Designing a nanobody against a cyanobacterial response regulator

How does a binder cover the oily side chains of a protein surface without stranding the charged and polar groups beside them? Burying hydrocarbon is generally favorable, but a carboxylate or backbone amide that loses its water needs a new partner. The site considered here, formed by helices and an adjoining loop, mixes both kinds of chemistry. It belongs to a Cyanophyceae response regulator with a CheY-like receiver domain and a winged-helix DNA-binding domain, and the sequence used may cover only one domain.

Target sequence: MIMKVDMECSLGSDNQAVAPQPLVLVVDDNEDNLSLLAFLVEQLDCQIITAIDGKTALDLMENHQPALILLDMMLPDLDGLEVLSRIRQNPVNAKIPVIAVTAMARAQDRERILSAGCDEYVTKPYNVDEIEALMRRYLSQ

The binder is a nanobody (VHH) of 115 residues, starting from this sequence: QLQLVESGGGLVQAGGSMRLSCAASRNIIDLILGWHRQAPGKQRELVAKIRGTRPKYADSVKGRFTISRDNTKNTVYLQMNSLKVEDTAVYYCAALDREETKLYWGQGTQVTVSS

A model of the two together, with the target as the first chain:
């Protein structure tokens, strides 16, 4: 986590942080979905990096520390659960919030994804207001 | 279902001004609207967005560019002042329809800033 001293002091409870714009990693192999999520992230005054597959996402995390990850669980190269597991196993990245965004809507899929350690689970098609609210919650931390 | 048509691009000298327009095929009052640009060999990047009456700008254009909207004409504008060669790009209008959860893009308009 980037040092958030300005946000955490007693005066920082006023939400007056002057830190650089938060970085959000969006992982989705569908270009339309990626563009939509990127558009929402950019609306929140965040910087964005994007990946079209799990390998690229993991490579980006070696040189970047996102404040939030939006992770499609159905990627073409790696199981999204494997990507999440690798993120959680690396101490540098282990506490980064992960919102799972996926077409997998069965209850057993949801339980597997939450048990694997994601912070939130959102099914496609999602409500724009819902995912925006989730992003704001985790980015204001 | 929503068509976005940009206009106003072209060639301009460095230090000059240009206004881009984006006409929408239907009411824009509940849309989140924006402008992005893509320079040769670079990724598409945010320029400006407007939600309701609240604009947001990329750092590289703050103080030089102004986004505005006219809901009665279903049009969003980008006023670009103090143009730099670095502003050369294809500019795209974007609209997020929150009800459909769908992002629409225009075809783009070329802006070329010559020194």
């Amino acid at each position: 986590m980037i040092m958030k001293v300005d946000m955490e002091c007693s005066l920082g409870s006023d939400n007056q942080a002057v830190a650089p714009q938060p970085l959000v990693l969006v992982v989705d192999d569908n270009e339309d979905n990626l563009s939509l999520l990127a558009f929402l992230v950019e609306q929140l005054d965040c910087q964005i990096i994007t990946a079209i597959d799990g390998k690229t996402a993991l490579d980006l995390m070696e040189n970047h520390q996102p404040a939030l990850i939006l992770l499609d669980m159905m990627l073409p190269d790696l199981d999204g659960l494997e990507v999440l597991s690798r993120i959680r196993q690396n101490p540098v990245n282990a506490k980064i919030p992960v919102i799972a965004v996926t077409a997998m809507a069965r209850a057993q899929d949801r339980e597997r994804i939450l048990s694997a350690g994601c912070d939130e689970y959102v099914t496609k098609p999602y409500n724009v207001d819902e995912i925006e609210a989730l992003m704001r919650r985790y980015l204001s931390q | 279902q929503l068509q976005l048509v940009e206009s106003g691009g072209g060639l301009v000298q460095a230090g000059g001004s240009m206004r881009l327009s984006c006409a929408a095929s239907r009411n824009i009052i509940d849309l989140i609207l924006g402008w992005h640009r893509q320079a040769p060999g670079k990724q598409r990047e945010l320029v400006a967005k407007i939600r309701g009456t609240r604009p947001k700008y990329a750092d590289s254009v703050k103080g030089r560019f102004t986004i505005s909207r006219d809901n009665t004409k279903n049009t969003v504008y980008l006023q670009m002042n103090s143009l730099k060669v670095e502003d050369t790009a294809v500019y795209y209008c974007a609209a997020l329809d929150r009800e459909e959860t769908k992002l629409y893009w225009g075809q783009g308009t070329q802006v070329t800033v010559s020194s």

All structures and binding effects described here are computed, and none is measured. Residues are numbered sequentially along each chain, without an antibody numbering scheme. Each variant is made from the template, meaning the best design so far. The first template is the starting nanobody, which has no reliably predicted position on the target.

Variant 1. Problem: Would the binder mutations L33F+R51I+L96Y+R98N help or hurt the interaction with the target? Solution: They are predicted to hurt. The mutations put aromatic rings in CDR1 and CDR3 and remove positive charges from CDR2 and CDR3. Neither this variant nor the template can be placed with confidence, so contacts cannot explain the decline. The starting design remains the template.

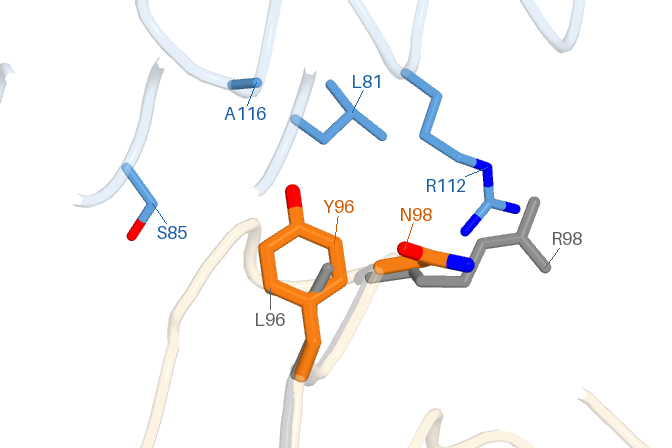
Binder mutations L96Y+R98N near target L81, S85, R112 and A116, with the old binder laid onto the new pose, old side chains in gray, new ones in orange and target residues in blue. In every panel, a dashed line is a polar contact in that particular model; only those that persist from model to model count as bonds in the text.

Variant 2. Problem: What would you expect if R51L+R98L were applied to the binder? Solution: Expect weaker binding, most likely. Arginines in CDR2 and CDR3 become leucines, trading charge for hydrophobic surface. Such a trade generally pays only when the new side chains find something to rest against. The placement is still too uncertain to show whether they do, and neither mutation is kept.

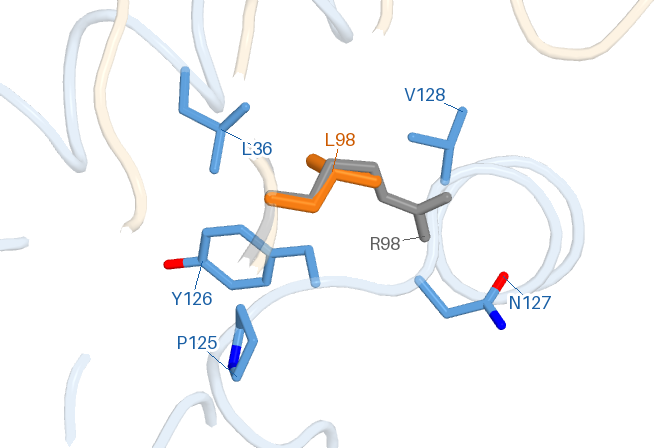
Binder mutation R98L with target L36, P125, Y126, N127 and V128, the old binder laid onto the new pose.

Variant 3. Problem: Choose one label for A94I+L96I: beneficial, detrimental or neutral. Solution: Detrimental, by prediction. Both CDR3 positions receive isoleucine, which adds bulk at 94 and moves the side-chain branch closer to the backbone at 96. With no dependable complex to inspect, the cause stays open. The template is unchanged.

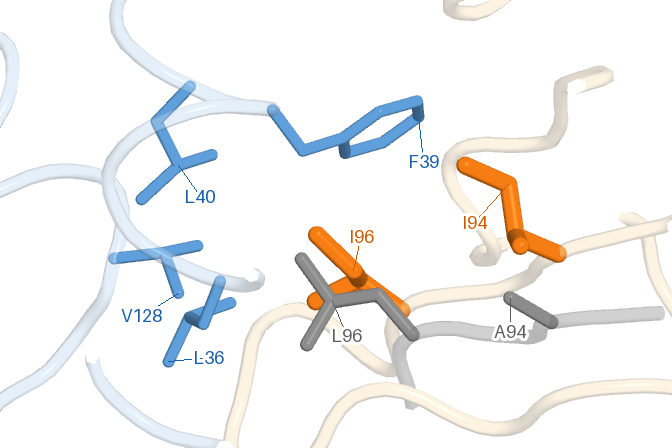
Binder mutations A94I+L96I with target L36, F39, L40 and V128.

Variant 4. Problem: Which better describes the K56L variant, a stronger binder than the template or a weaker one? Solution: A stronger binder, as modelled. The nanobody now takes a defined position, with L56 in CDR2 resting against target M7 and Q43. Leucine plausibly suits the methionine and the hydrocarbon part of the glutamine, and it has no charge to accommodate. The old lysine's contacts are unknown, so this explanation is tentative. K56L is carried forward.

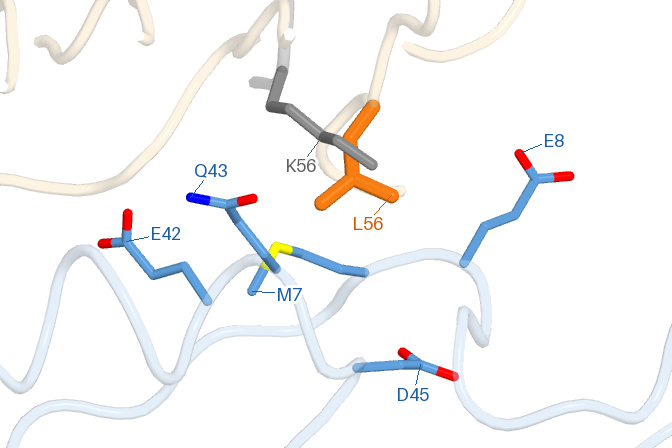
Binder mutation K56L with target M7, E8, E42, Q43 and D45.

Variant 5. Problem: Is L96V a mutation you would regret ordering? Solution: Probably, since predicted binding gets worse. In the template, L96 of CDR3 lies against target L36, F39 and L40, a hydrophobic patch on a helix. With valine there, the complex is no longer well defined. Valine is also nonpolar but is one carbon shorter, so it may fail to reach across the patch. The template keeps L96.

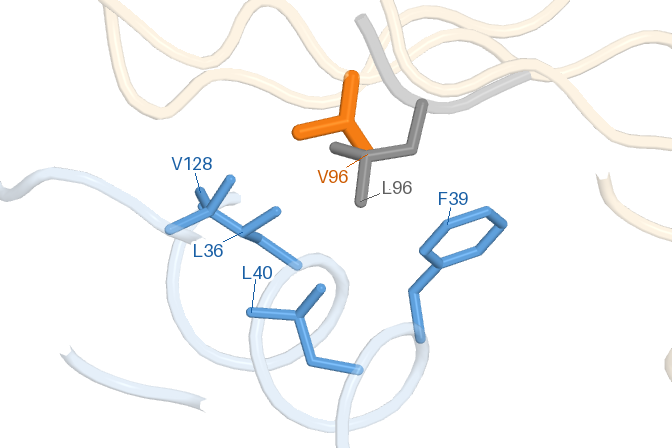
Binder mutation L96V with target L36, F39, L40 and V128.

Variant 6. Problem: Is binding preserved, improved or reduced following L56K+T101S? Solution: Predicted binding is roughly preserved. The restored K56 forms a salt bridge with target D45 in place of leucine's contacts with M7 and Q43. In CDR3, T101 touches target Y126 and V128 and hydrogen-bonds to the Y126 backbone, whereas S101 touches V128 and bonds to that residue's backbone. Elsewhere, binder R51 loses its salt bridge to target D129, binder A94 leaves target F39, and binder L96 leaves target L36. Gains and losses may cancel, and lysine is evidently workable at 56 when serine occupies 101. The template retains L56 and T101.

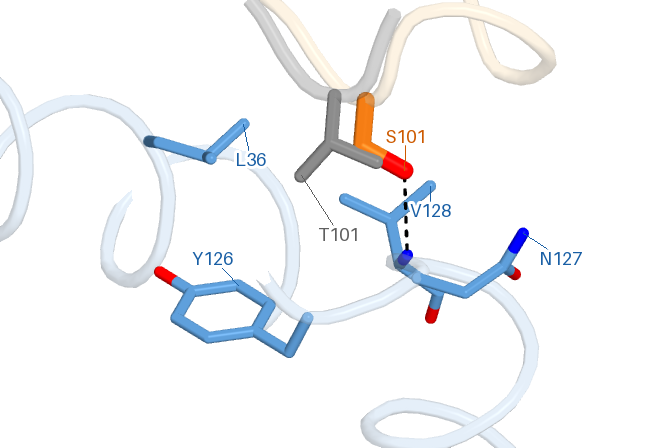
Binder mutation T101S with target L36, Y126, N127 and V128.

Variant 7. Problem: Would L96I help or hurt the interaction? Solution: It is predicted to hurt badly. Binder L96 sits against target L36, F39 and L40, and replacing it with its isomer leaves no trustworthy placement. Size and hydrophobicity hardly change, which points to shape. Isoleucine and valine both branch at the beta carbon, next to the backbone, while leucine branches farther out and probably fits the patch better. The mutation is dropped.

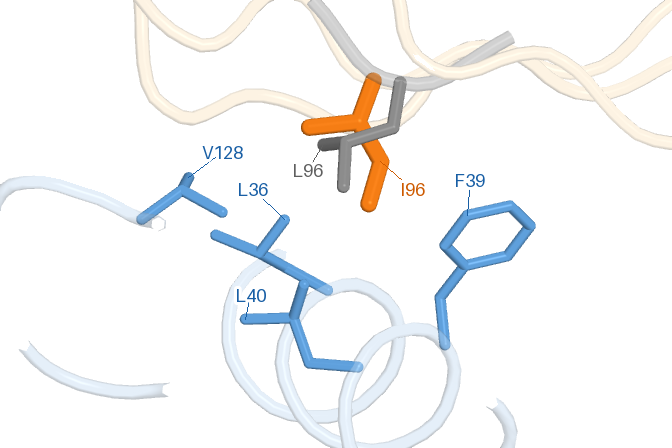
Binder mutation L96I with target L36, F39, L40 and V128.

Variant 8. Problem: What would you expect from applying L31F+T101A? Solution: Expect stronger binding, probably. Position 31 in CDR1 makes no consistent contact as either leucine or phenylalanine. A101 still touches target Y126 but gives up threonine's hydrogen bond and its contact with target V128. Other parts of CDR3 gain: L96 reaches target V128, the R98 backbone hydrogen-bonds to the V128 backbone, and E99 hydrogen-bonds to target N127. A smaller residue at 101 may let the loop settle closer, although an indirect contribution from F31 cannot be excluded. Both mutations enter the template.

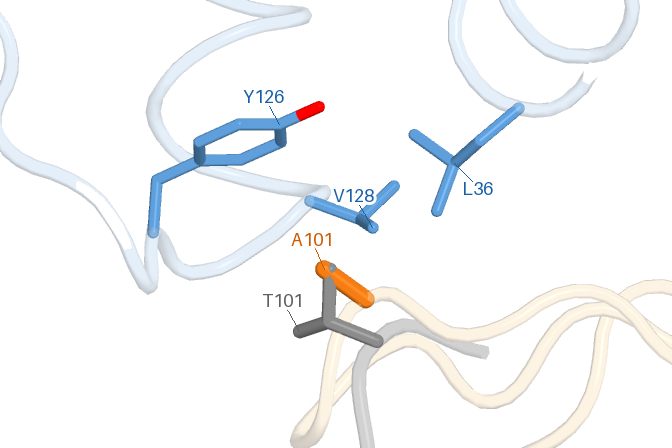
Binder mutation T101A with target L36, Y126 and V128.

Variant 9. Problem: Is L96V+R98H best labelled beneficial, detrimental or neutral? Solution: Strongly detrimental in the prediction. Template L96 contacts target L36, F39 and V128. Template R98 lies against target V128, bonds to its backbone and forms a salt bridge with target D129. After the mutations, the nanobody's position becomes uncertain. Histidine is shorter than arginine and mostly uncharged at neutral pH, but L96V is already unfavorable alone, so histidine's share of the damage is unknown. Neither mutation is kept.

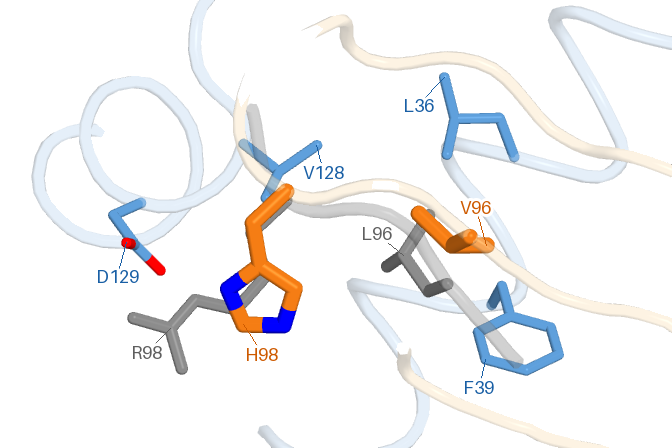
Binder mutations L96V+R98H with target L36, F39, V128 and D129.

Variant 10. Problem: Is I29A+R98S+E99S+A101S a stronger binder than the template or a weaker one? Solution: A weaker one, as computed. Binder S98 only grazes target N127, V128 and D129, losing the packing, backbone bond and salt bridge made by arginine. S99 loses glutamate's hydrogen bond to target N127, and position 29 in CDR1 has no lasting contact before or after. S101 exchanges alanine's packing for hydrogen bonds to the backbone of target Y126 and V128. These new bonds apparently do not repay the losses at 98 and 99, though the mutations are not separated. The template stands.

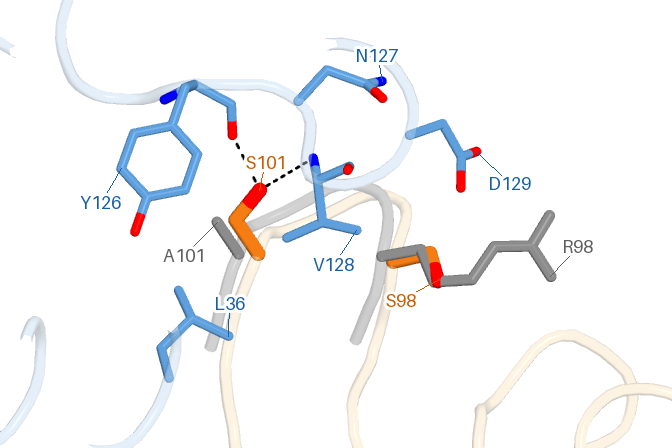
Binder mutations R98S+A101S with target L36, Y126, N127, V128 and D129.

Variant 11. Problem: Would you regret ordering A101M, as far as binding goes? Solution: Probably, because computed binding gets much worse. Binder A101 rests its methyl group against target Y126, while the methionine variant has no clear position on the target. A longer hydrophobic chain can improve packing only where there is room for it. Alanine, serine and threonine all permit a defined complex, which suggests that space here is tight. A101 stays.

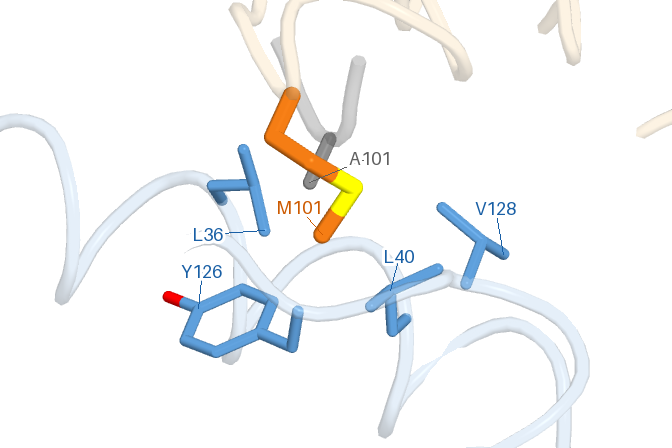
Binder mutation A101M with target L36, L40, Y126 and V128.

Variant 12. Problem: Is binding preserved, improved or reduced following D30Y+L56K+R98S+E99S? Solution: Greatly reduced, according to the prediction. In the template, D30 has no regular partner, L56 touches target Q43, R98 engages target V128 and D129, and E99 bonds to target N127. The variant cannot be placed reliably. It shares R98S+E99S with variant 10, making that pair a reasonable suspect, but D30Y or L56K could also contribute. None is carried forward.

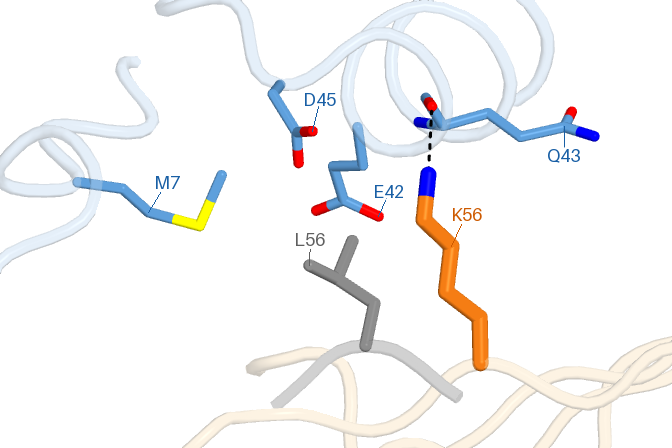
Binder mutation L56K with target M7, E42, Q43 and D45.

Variant 13. Problem: Would D30N+I32L+R54S+R98V help or hurt? Solution: The set is predicted to help. V98 cannot form arginine's salt bridge with target D129, but it keeps both the packing and the backbone hydrogen bond with target V128. In CDR1, L32 touches target F39 as isoleucine does, while binder positions 30 and 54 remain without stable contacts. Framework W105 gains contact with target F39. Meanwhile, binder R51, E99 and L103 lose their respective links to target E132, N127 and S35. Comparison with serine suggests that a close fit to V128 matters more at 98 than charge does, although no single mutation can take the credit. All four join the template.

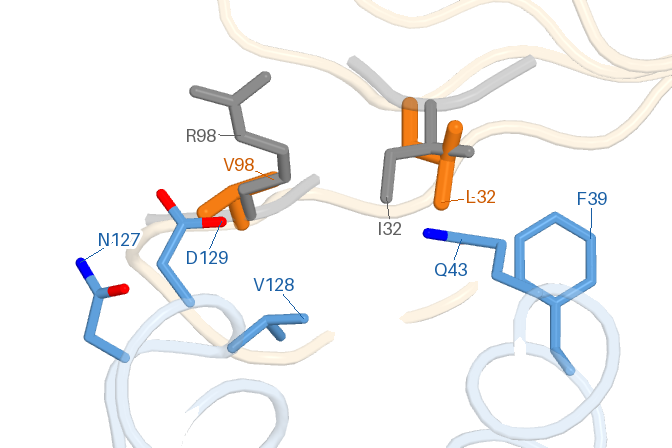
Binder mutations I32L+R98V with target F39, Q43, N127, V128 and D129.

Variant 14. Problem: What would you expect if V98Q+L103T were applied? Solution: Expect much weaker binding. In the template's CDR3, V98 lies against target V128 and bonds to its backbone, while L103 covers target L36 and F39. Both replacements are more polar, threonine is also shorter than leucine, and no convincing complex emerges. Poorer coverage of the hydrophobic surface is a likely cause, but either position could dominate. The template keeps V98 and L103.

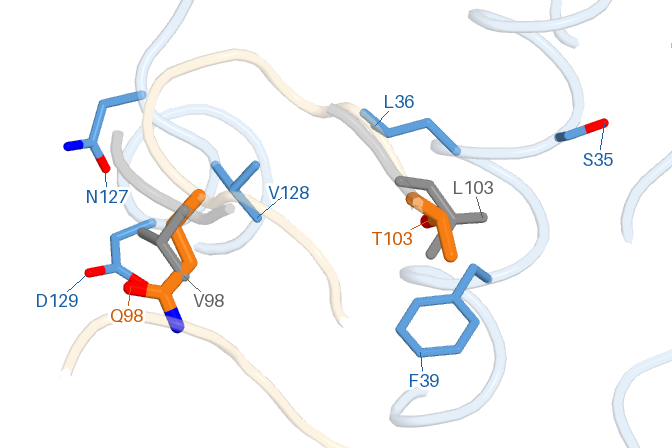
Binder mutations V98Q+L103T with target S35, L36, F39, N127, V128 and D129, the variant laid onto the earlier design's pose.

Variant 15. Problem: Choose one label for P55L: beneficial, detrimental or neutral. Solution: Beneficial, as modelled. Neither proline nor leucine at this CDR2 position makes a persistent target contact, so direct packing does not explain the result. Binder K49, however, gains contact with target Q43. Removing proline's backbone constraint may let CDR2 adjust its shape. P55L is kept.

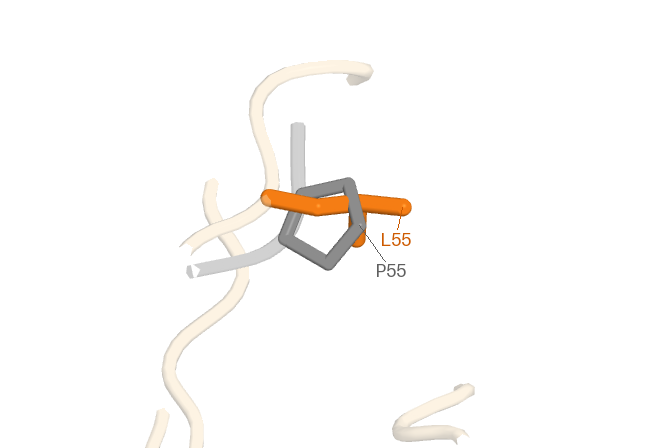
Binder mutation P55L, with no target residue close enough to be drawn.

The best design overall is variant 15, which carries D30N+L31F+I32L+R54S+P55L+K56L+R98V+T101A. It is predicted to bind far better than the starting nanobody, although confidence in its modelled interface is only moderate.

Final sequence: QLQLVESGGGLVQAGGSMRLSCAASRNIINFLLGWHRQAPGKQRELVAKIRGTSLLYADSVKGRFTISRDNTKNTVYLQMNSLKVEDTAVYYCAALDVEEAKLYWGQGTQVTVSS

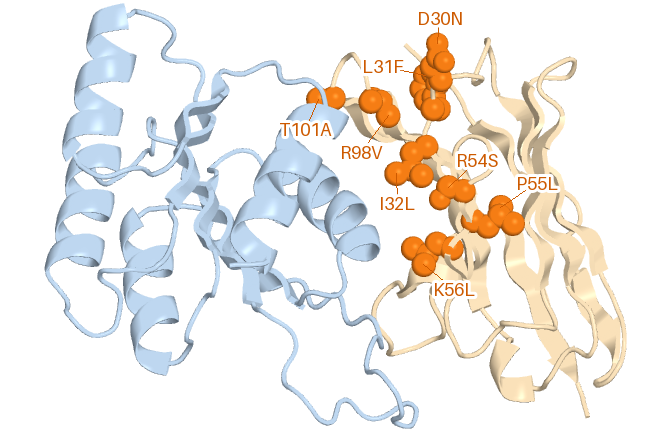
The whole final complex, with the target in pale blue, the binder in pale orange and the side chains that differ from the start as orange spheres.

What does this target want from a binder? The predictions favor a hydrophobic cover over target F39, supplied by binder L32, A94, L96, L103 and W105. L96 and L103 extend that cover to target L36, and L96 also reaches target V128. The clearest side-chain preference is for leucine at 96. Along target Y126 to V128, the favored arrangement is a small binder residue at 101, such as alanine, and a residue at 98 that lies against V128 while pairing with its backbone, as valine and arginine do.

Polar partners border this core in the final model. Binder K49 forms a salt bridge with target E42 and hydrogen-bonds to target Q43 and the F39 backbone. Framework H36 hydrogen-bonds to target E42, framework L46 rests against the same glutamate, and binder R51 pairs with target D129. Most of these positions are never varied, so their importance is inferred from the structure. In CDR2, the predictions also favor leucine at 55, apparently indirectly, and leucine at 56 beside target Q43, though lysine at 56 does about as well when paired with S101.

The predictions argue against beta-branched residues at 96 and a long side chain such as methionine at 101. With less certainty, because the mutations come in groups, they also disfavor serines at 98 and 99 together and polar replacements for the V98 and L103 pair.